# Mutating a nanobody against a KTSC domain

The starting design is a 121-residue nanobody (VHH) that settles into no reliable pose on its target, a KTSC domain-containing protein from Acidobacteriota. All structures and outcomes here are computed predictions, untested by experiment.

Target: MPSTVIAAMHYDAASHVLTIVYRGKRGVYHYFEVPPEEYAAFRAATSKGTYLNEIFKPKGYLFERQKASASG

Starting nanobody: QVQLVESGGGLVQAGGSLRLSCTASGYTVSDNANAWYRQAPGKERELVAAITKKGKISYADSVKGRFTISRDNTKNTVSLQMDSLKPEDTAVYYCNANLYDKYTGDESDFWGQGTQVTVSS

In silico complex, binder last:
């Protein structure tokens, strides 16, 4: 897979859940206990792919991959 | 290939104890995050306990003080000691792993088949 591309991001400020919709077959991920300032920095990053891989993922937020209705 | 196999479920009287065990293969438990979830009939699956790679432990409020998550790198297992069990703890309990591959950037979650815990009054 060449670079992973984020299709969409949605942040729920009340629950501190960041939802990332990845392009391709990776699907939808919920990241828990994400502070609002993390989302703001992520949203403002010049390269969201670089931020994702070099800053966000290494921070190790607990995540859950959302099951699609037909996921195996 | 990653596999998670739960054991230790069963029928127990209220106030009793059970110890669930999750045997992992295809990864090292101390190098990754692990969690226990449960799902009661008619309810959504809920996080019960988690332990991160660095050893940070968290519990659902409903189980704090009664449940203890631990891991054993020698046996490559993650365990949930459940004390002072209540009928509302009745559920299927699932072992979960959050794996991050720093070389590919891949984040994967893996689940066991589940083990039934039934707490009778």

Residues are numbered sequentially along each chain, not by an antibody scheme. Mutations are always in the nanobody, and each mutant is compared with the incumbent, the best design so far.

## N98Q and G105K

Do N98Q and G105K increase binding, decrease it or leave it unchanged?

Prediction: Increased, so both mutations carry forward. A defined pose appears, anchored by CDR3. Q98 lies against target strand residue F63 and neighbouring L62, hydrogen bonding to the F63 backbone. K105 meets a target helix, resting on N53, forming a salt bridge with E54 and making a backbone hydrogen bond to K57. Both longer side chains plausibly supply missing reach.

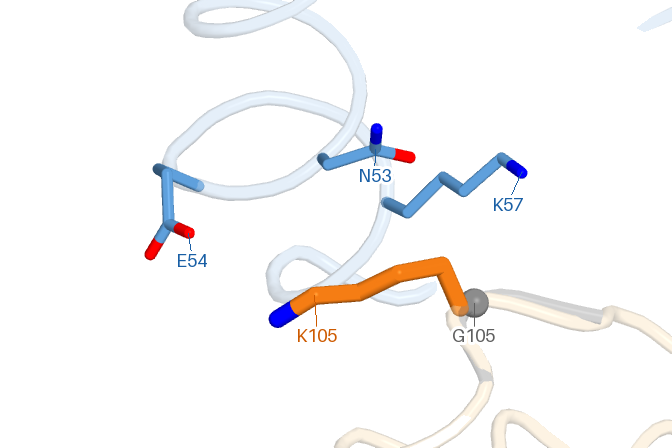
G105K beside target N53, E54 and K57, with the old side chain gray, the new one orange and target residues blue. Dashes in these pictures mark polar contacts in a single prediction; the text counts only contacts that most of the models share.

## S58A and Q98F

Would S58A with Q98F be worth keeping for binding?

Prediction: No, binding declines sharply, and the pose is lost. In the incumbent, CDR2 residue S58 hydrogen bonds to target E33, and Q98 to the backbone of target F63. Neither new side chain can make those bonds, and phenylalanine may also be too bulky.

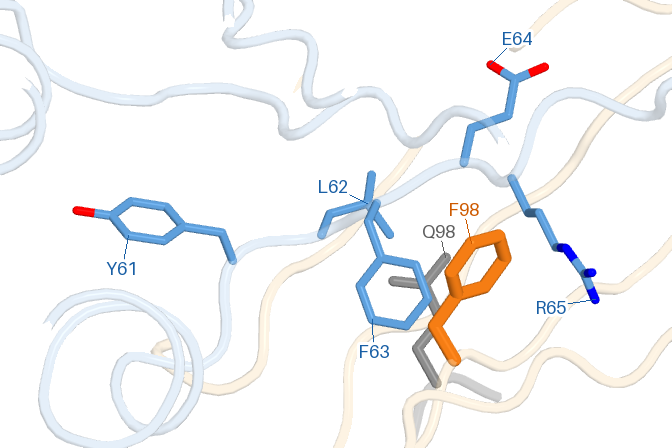
Q98F with target L62, F63 and E64.

## K54N and K56A

What happens to binding with K54N and K56A?

Prediction: It stays roughly level, and the incumbent stands. In CDR2, K54 grazes target K59 and K56 forms a salt bridge with target E33; neither replacement keeps a steady contact. The S58 hydrogen bond to target E33 and the K105 salt bridge to target E54 also go, suggesting that these polar links are individually modest contributors.

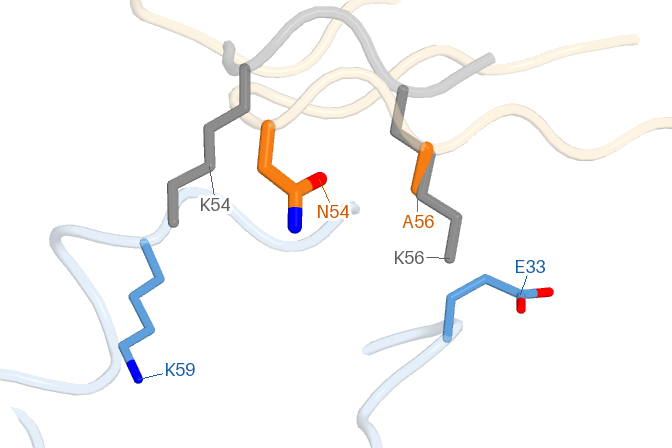
K56A and K54N with target E33 and K59.

## K105S and E107H

Is binding increased, decreased or unchanged by K105S and E107H?

Prediction: Decreased, with no dependable pose. Serine lacks the length and charge that K105 brings to the target helix. Histidine replaces CDR3 residue E107, which hydrogen bonds to target Y31 and nestles against target Y31, K57 and F63. Either change could be responsible.

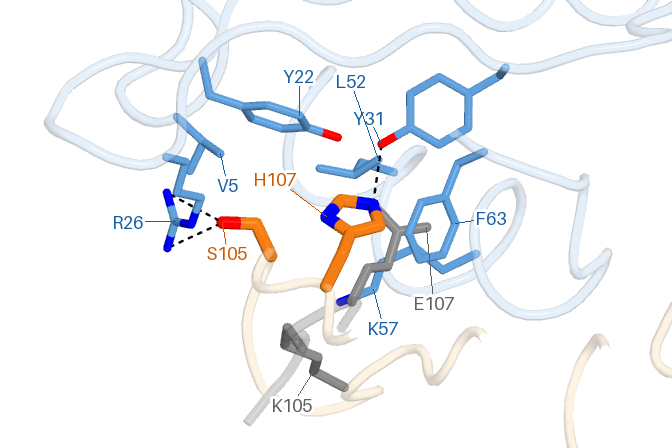
E107H and K105S with target residues including Y31, K57 and F63.

## L99T and Y100F

If L99T and Y100F were adopted, would binding benefit?

Prediction: Yes, it improves, and both join the incumbent. In CDR3, T99 only brushes target F63, as leucine does. F100 keeps tyrosine's packing on target K57 and P58 but gives up its hydrogen bond to the backbone of target N53. Nanobody D109 also loses a salt bridge to target R65. The hydroxyl appears dispensable, though these contacts do not explain the gain.

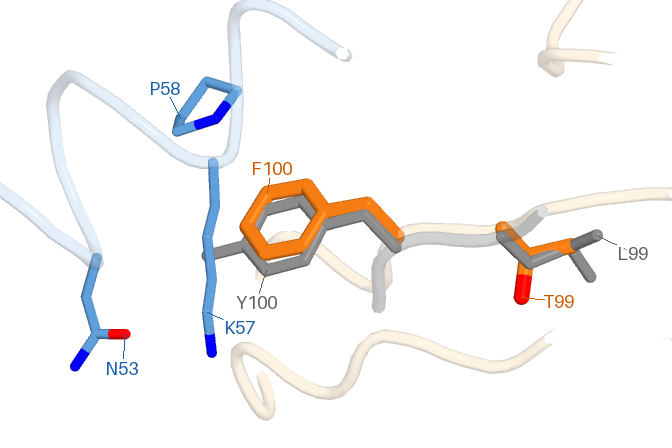
Y100F and L99T with target N53, K57 and P58.

## K56M and E107Y

How does binding respond to K56M and E107Y?

Prediction: It gets much weaker, and no pose holds. Methionine cannot keep the K56 salt bridge to target E33, but losing that bridge is tolerated in the K56A mutant. Suspicion therefore leans toward the large ring at 107, beside target Y31, K57 and F63.

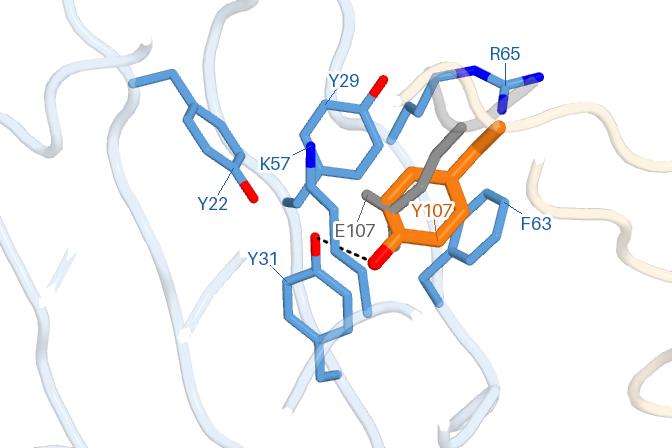
E107Y with target Y29, Y31, K57 and F63.

## K54L and E107L

Classify the effect of K54L and E107L on binding.

Prediction: Essentially unchanged, so neither is kept. L54 just reaches target K59, where lysine makes no lasting contact. L107 loses the hydrogen bond to target Y31 but still fits against target Y31, K57 and F63. Filling this space seems to matter more than carrying a charge.

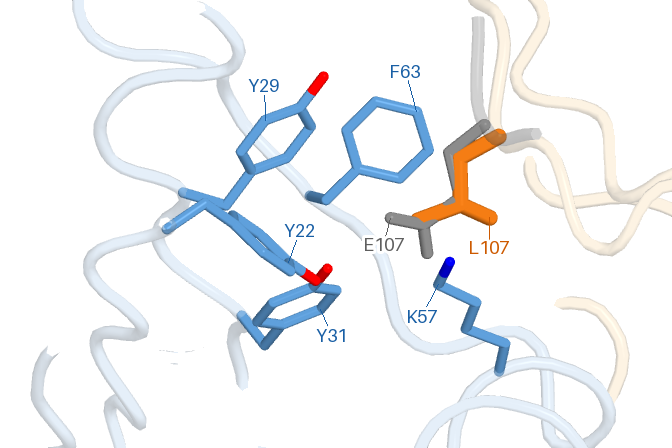
E107L with target Y22, Y31, K57 and F63.

## K102Y and E107Y

Are K102Y and E107Y worth adopting for binding?

Prediction: No, binding falls steeply and the pose dissolves. CDR3 residue K102 has no regular target contact to lose. Tyrosine at 107 is common to two large losses, hinting that it fits against target Y31 and F63 less readily than glutamate or leucine.

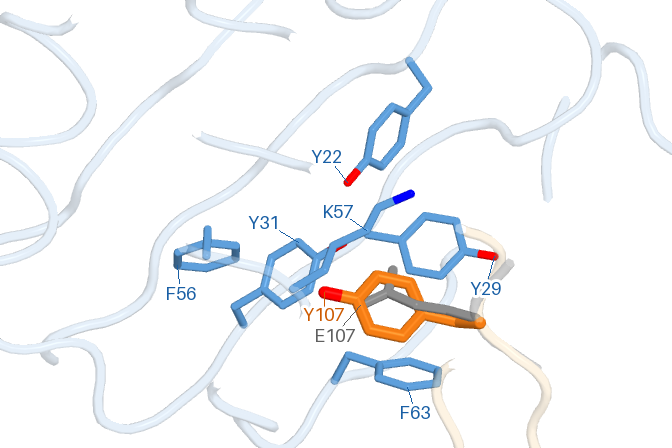
E107Y with target Y31, F56, K57 and F63.

## F100V and K105D

What becomes of binding with F100V and K105D?

Prediction: It weakens greatly, leaving no reliable pose. Valine offers less surface than F100 to target K57 and P58, while aspartate puts a negative charge where K105 pairs with target E54. Lost packing and repulsion are both plausible causes.

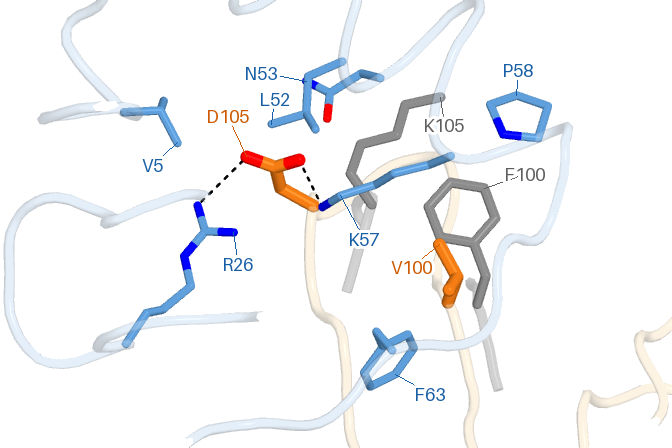
K105D and F100V with target residues including N53, K57 and P58.

## S108H and D109N

Do S108H and D109N raise binding, lower it or leave it alone?

Prediction: They lower it greatly, and the pose is lost. In CDR3, S108 skims target F63 and D109 rests against it. Histidine adds bulk and asparagine removes a charge, which might disturb the loop, but the contacts offer no clear explanation.

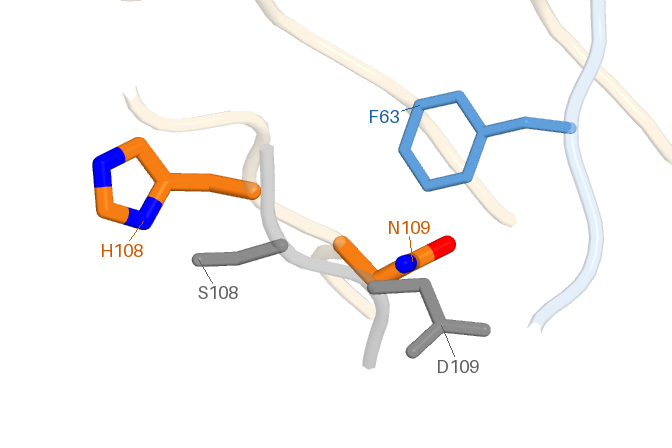
D109N and S108H with target F63.

## S58T and E107L

Would keeping S58T and E107L help binding?

Prediction: Not especially; it barely changes, and the incumbent stays. T58, like serine, only grazes target E33, and the K56 salt bridge to that residue goes. L107 again trades away the hydrogen bond while covering target Y31, K57 and F63, now Y29 too. This aromatic patch apparently accepts a medium-sized nonpolar side chain.

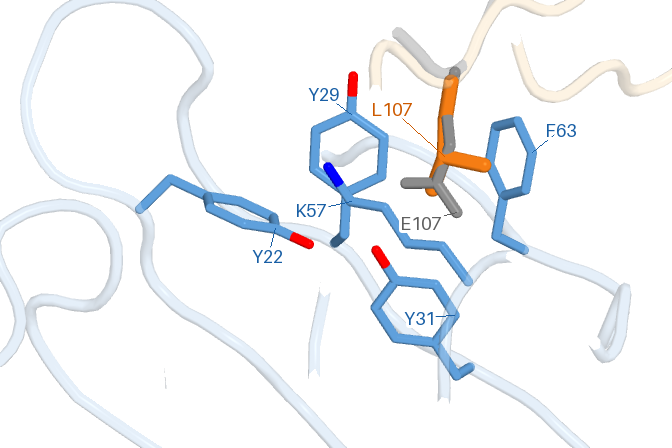
E107L with target Y29, Y31, K57 and F63.

## K105E and S108A

What happens to binding if we go with K105E and S108A?

Prediction: It gets far weaker, with no settled pose. Alanine trims a residue that hardly meets target F63. Glutamate reverses the charge facing target E54, the likelier cause given the similar result for the K105D mutant.

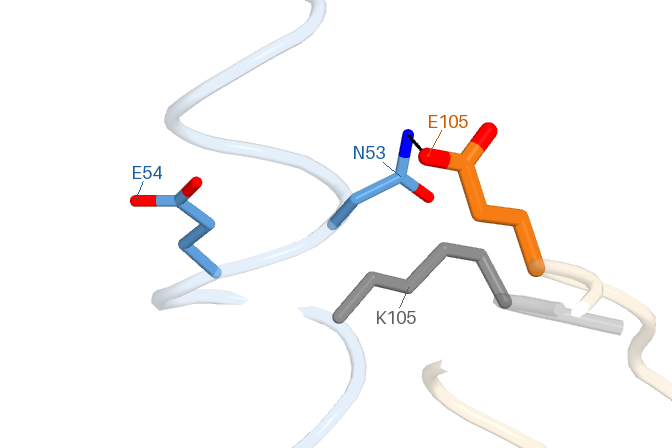
K105E with target N53 and E54.

## A50E and F100G

Is binding increased, decreased or unchanged by A50E and F100G?

Prediction: Greatly decreased, and the pose does not survive. Glutamate brings bulk and charge to CDR2 where small A50 touches hydrophobic target L62. Glycine removes the ring lying on target K57 and P58 and may loosen CDR3. Either could be enough.

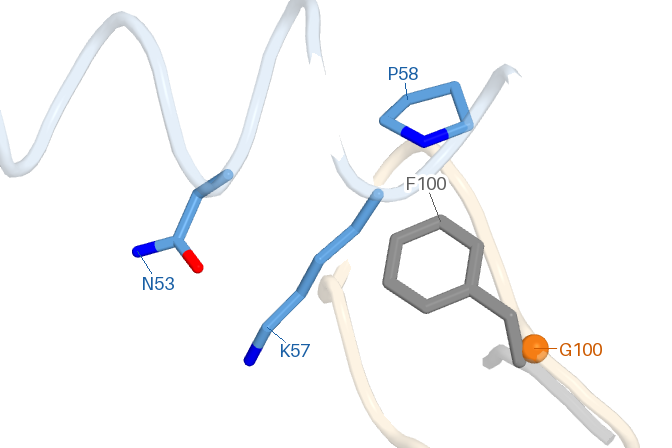
F100G, laid onto the incumbent's pose, with target N53, K57 and P58.

## T52D and K56M

Would T52D and K56M be worth keeping for binding?

Prediction: Yes, binding improves, and both carry forward. In CDR2, T52 only skirts target G60, whereas D52 sits against target Y61. M56 packs on target E33 in place of the salt bridge. Nanobody K53 also gains a backbone-to-backbone hydrogen bond with target G60, suggesting that CDR2 seats more closely on this target loop.

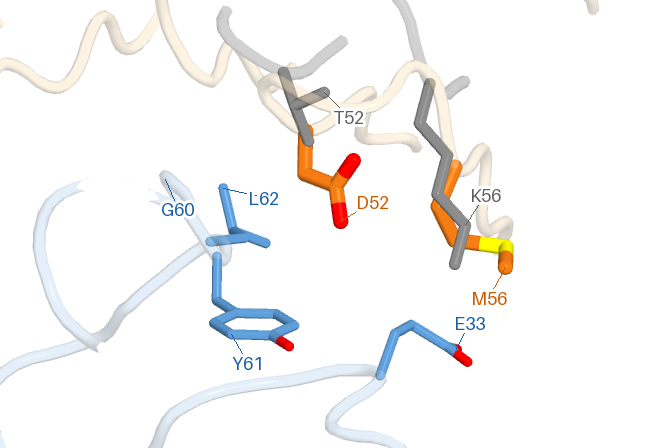
T52D and K56M with target E33, G60, Y61 and L62.

## K54P and S108V

How does binding fare with K54P and S108V?

Prediction: It improves, and this mutant becomes the incumbent. K54 lightly touches target K59 and Y61, whereas P54 packs against Y61. Proline suits an aromatic neighbour and may stiffen CDR2. V108 stays as marginal to target F63 as serine, so the visible change is at 54, though valine may contribute.

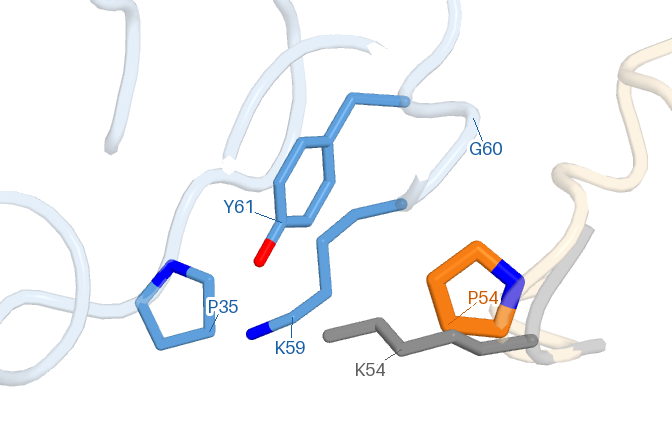
K54P with target K59, G60 and Y61.

## K102Y and E107Y on the updated incumbent

Classify the effect of K102Y and E107Y on binding in this background.

Prediction: Decreased, so the incumbent stays, although this time a pose holds. Y102 gains packing on target P58. Y107 keeps glutamate's contacts, including the hydrogen bond to target Y31, and adds target Y29. Nanobody D52 reaches target L62, and D109 pairs with target R65. However, nanobody Y37, Q98 and D109 lose their packing on target E64, L62 and F63, respectively. The rings can be accommodated, but apparently at the expense of the fit along the strand.

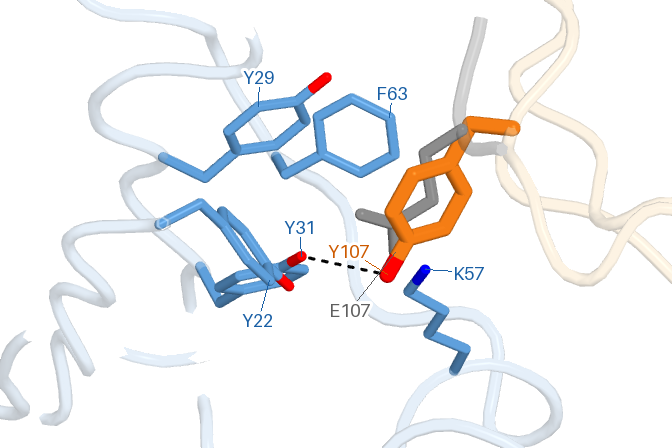
E107Y with target Y22, Y29, Y31, K57 and F63.

## The resulting design

The best design carries T52D, K54P, K56M, N98Q, L99T, Y100F, G105K and S108V. Its predicted binding is far better than the start's, with moderate confidence in the interface.

Final nanobody: QVQLVESGGGLVQAGGSLRLSCTASGYTVSDNANAWYRQAPGKERELVAAIDKPGMISYADSVKGRFTISRDNTKNTVSLQMDSLKPEDTAVYYCNAQTFDKYTKDEVDFWGQGTQVTVSS

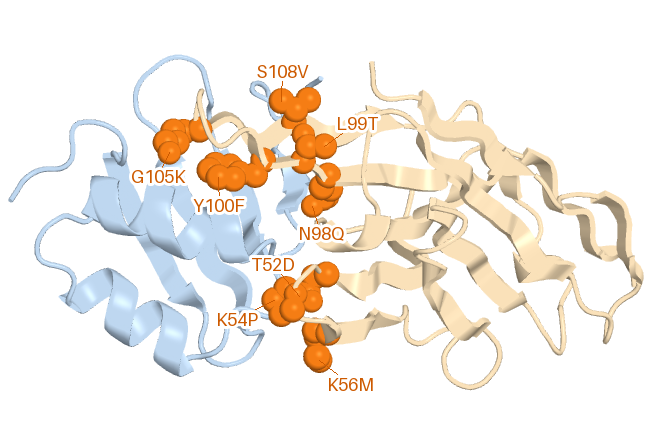
The final complex, target pale blue and nanobody pale orange, with side chains that differ from the start as orange spheres.

## What this target wants

The predictions favor a binder that covers target L62 and F63 and the adjoining helix. Every mutant changes two residues, so preferences at single positions are inferences.

In CDR3, they favor glutamine at 98 to bond with the target's F63 backbone, an aromatic ring at 100 over target K57 and P58, and lysine at 105 near target E54. Glutamate or leucine suits 107, against target Y31, K57 and F63. Nanobody D106 adds a salt bridge to target R26, and D109 lies on target F63.

In CDR2, they favor close packing over a salt bridge to target E33: D52 and P54 against target Y61, M56 against E33, and K53 bonded to the backbones of target P58 and G60. The nanobody's small A33 and A50 meet target L62, while framework Y37 hydrogen bonds to target E64.

The changes to avoid, each seen only in mutants predicted to bind worse, are serine or an acid at 105, valine or glycine at 100, tyrosine or histidine at 107, phenylalanine at 98, glutamate at 50, and S108H with D109N.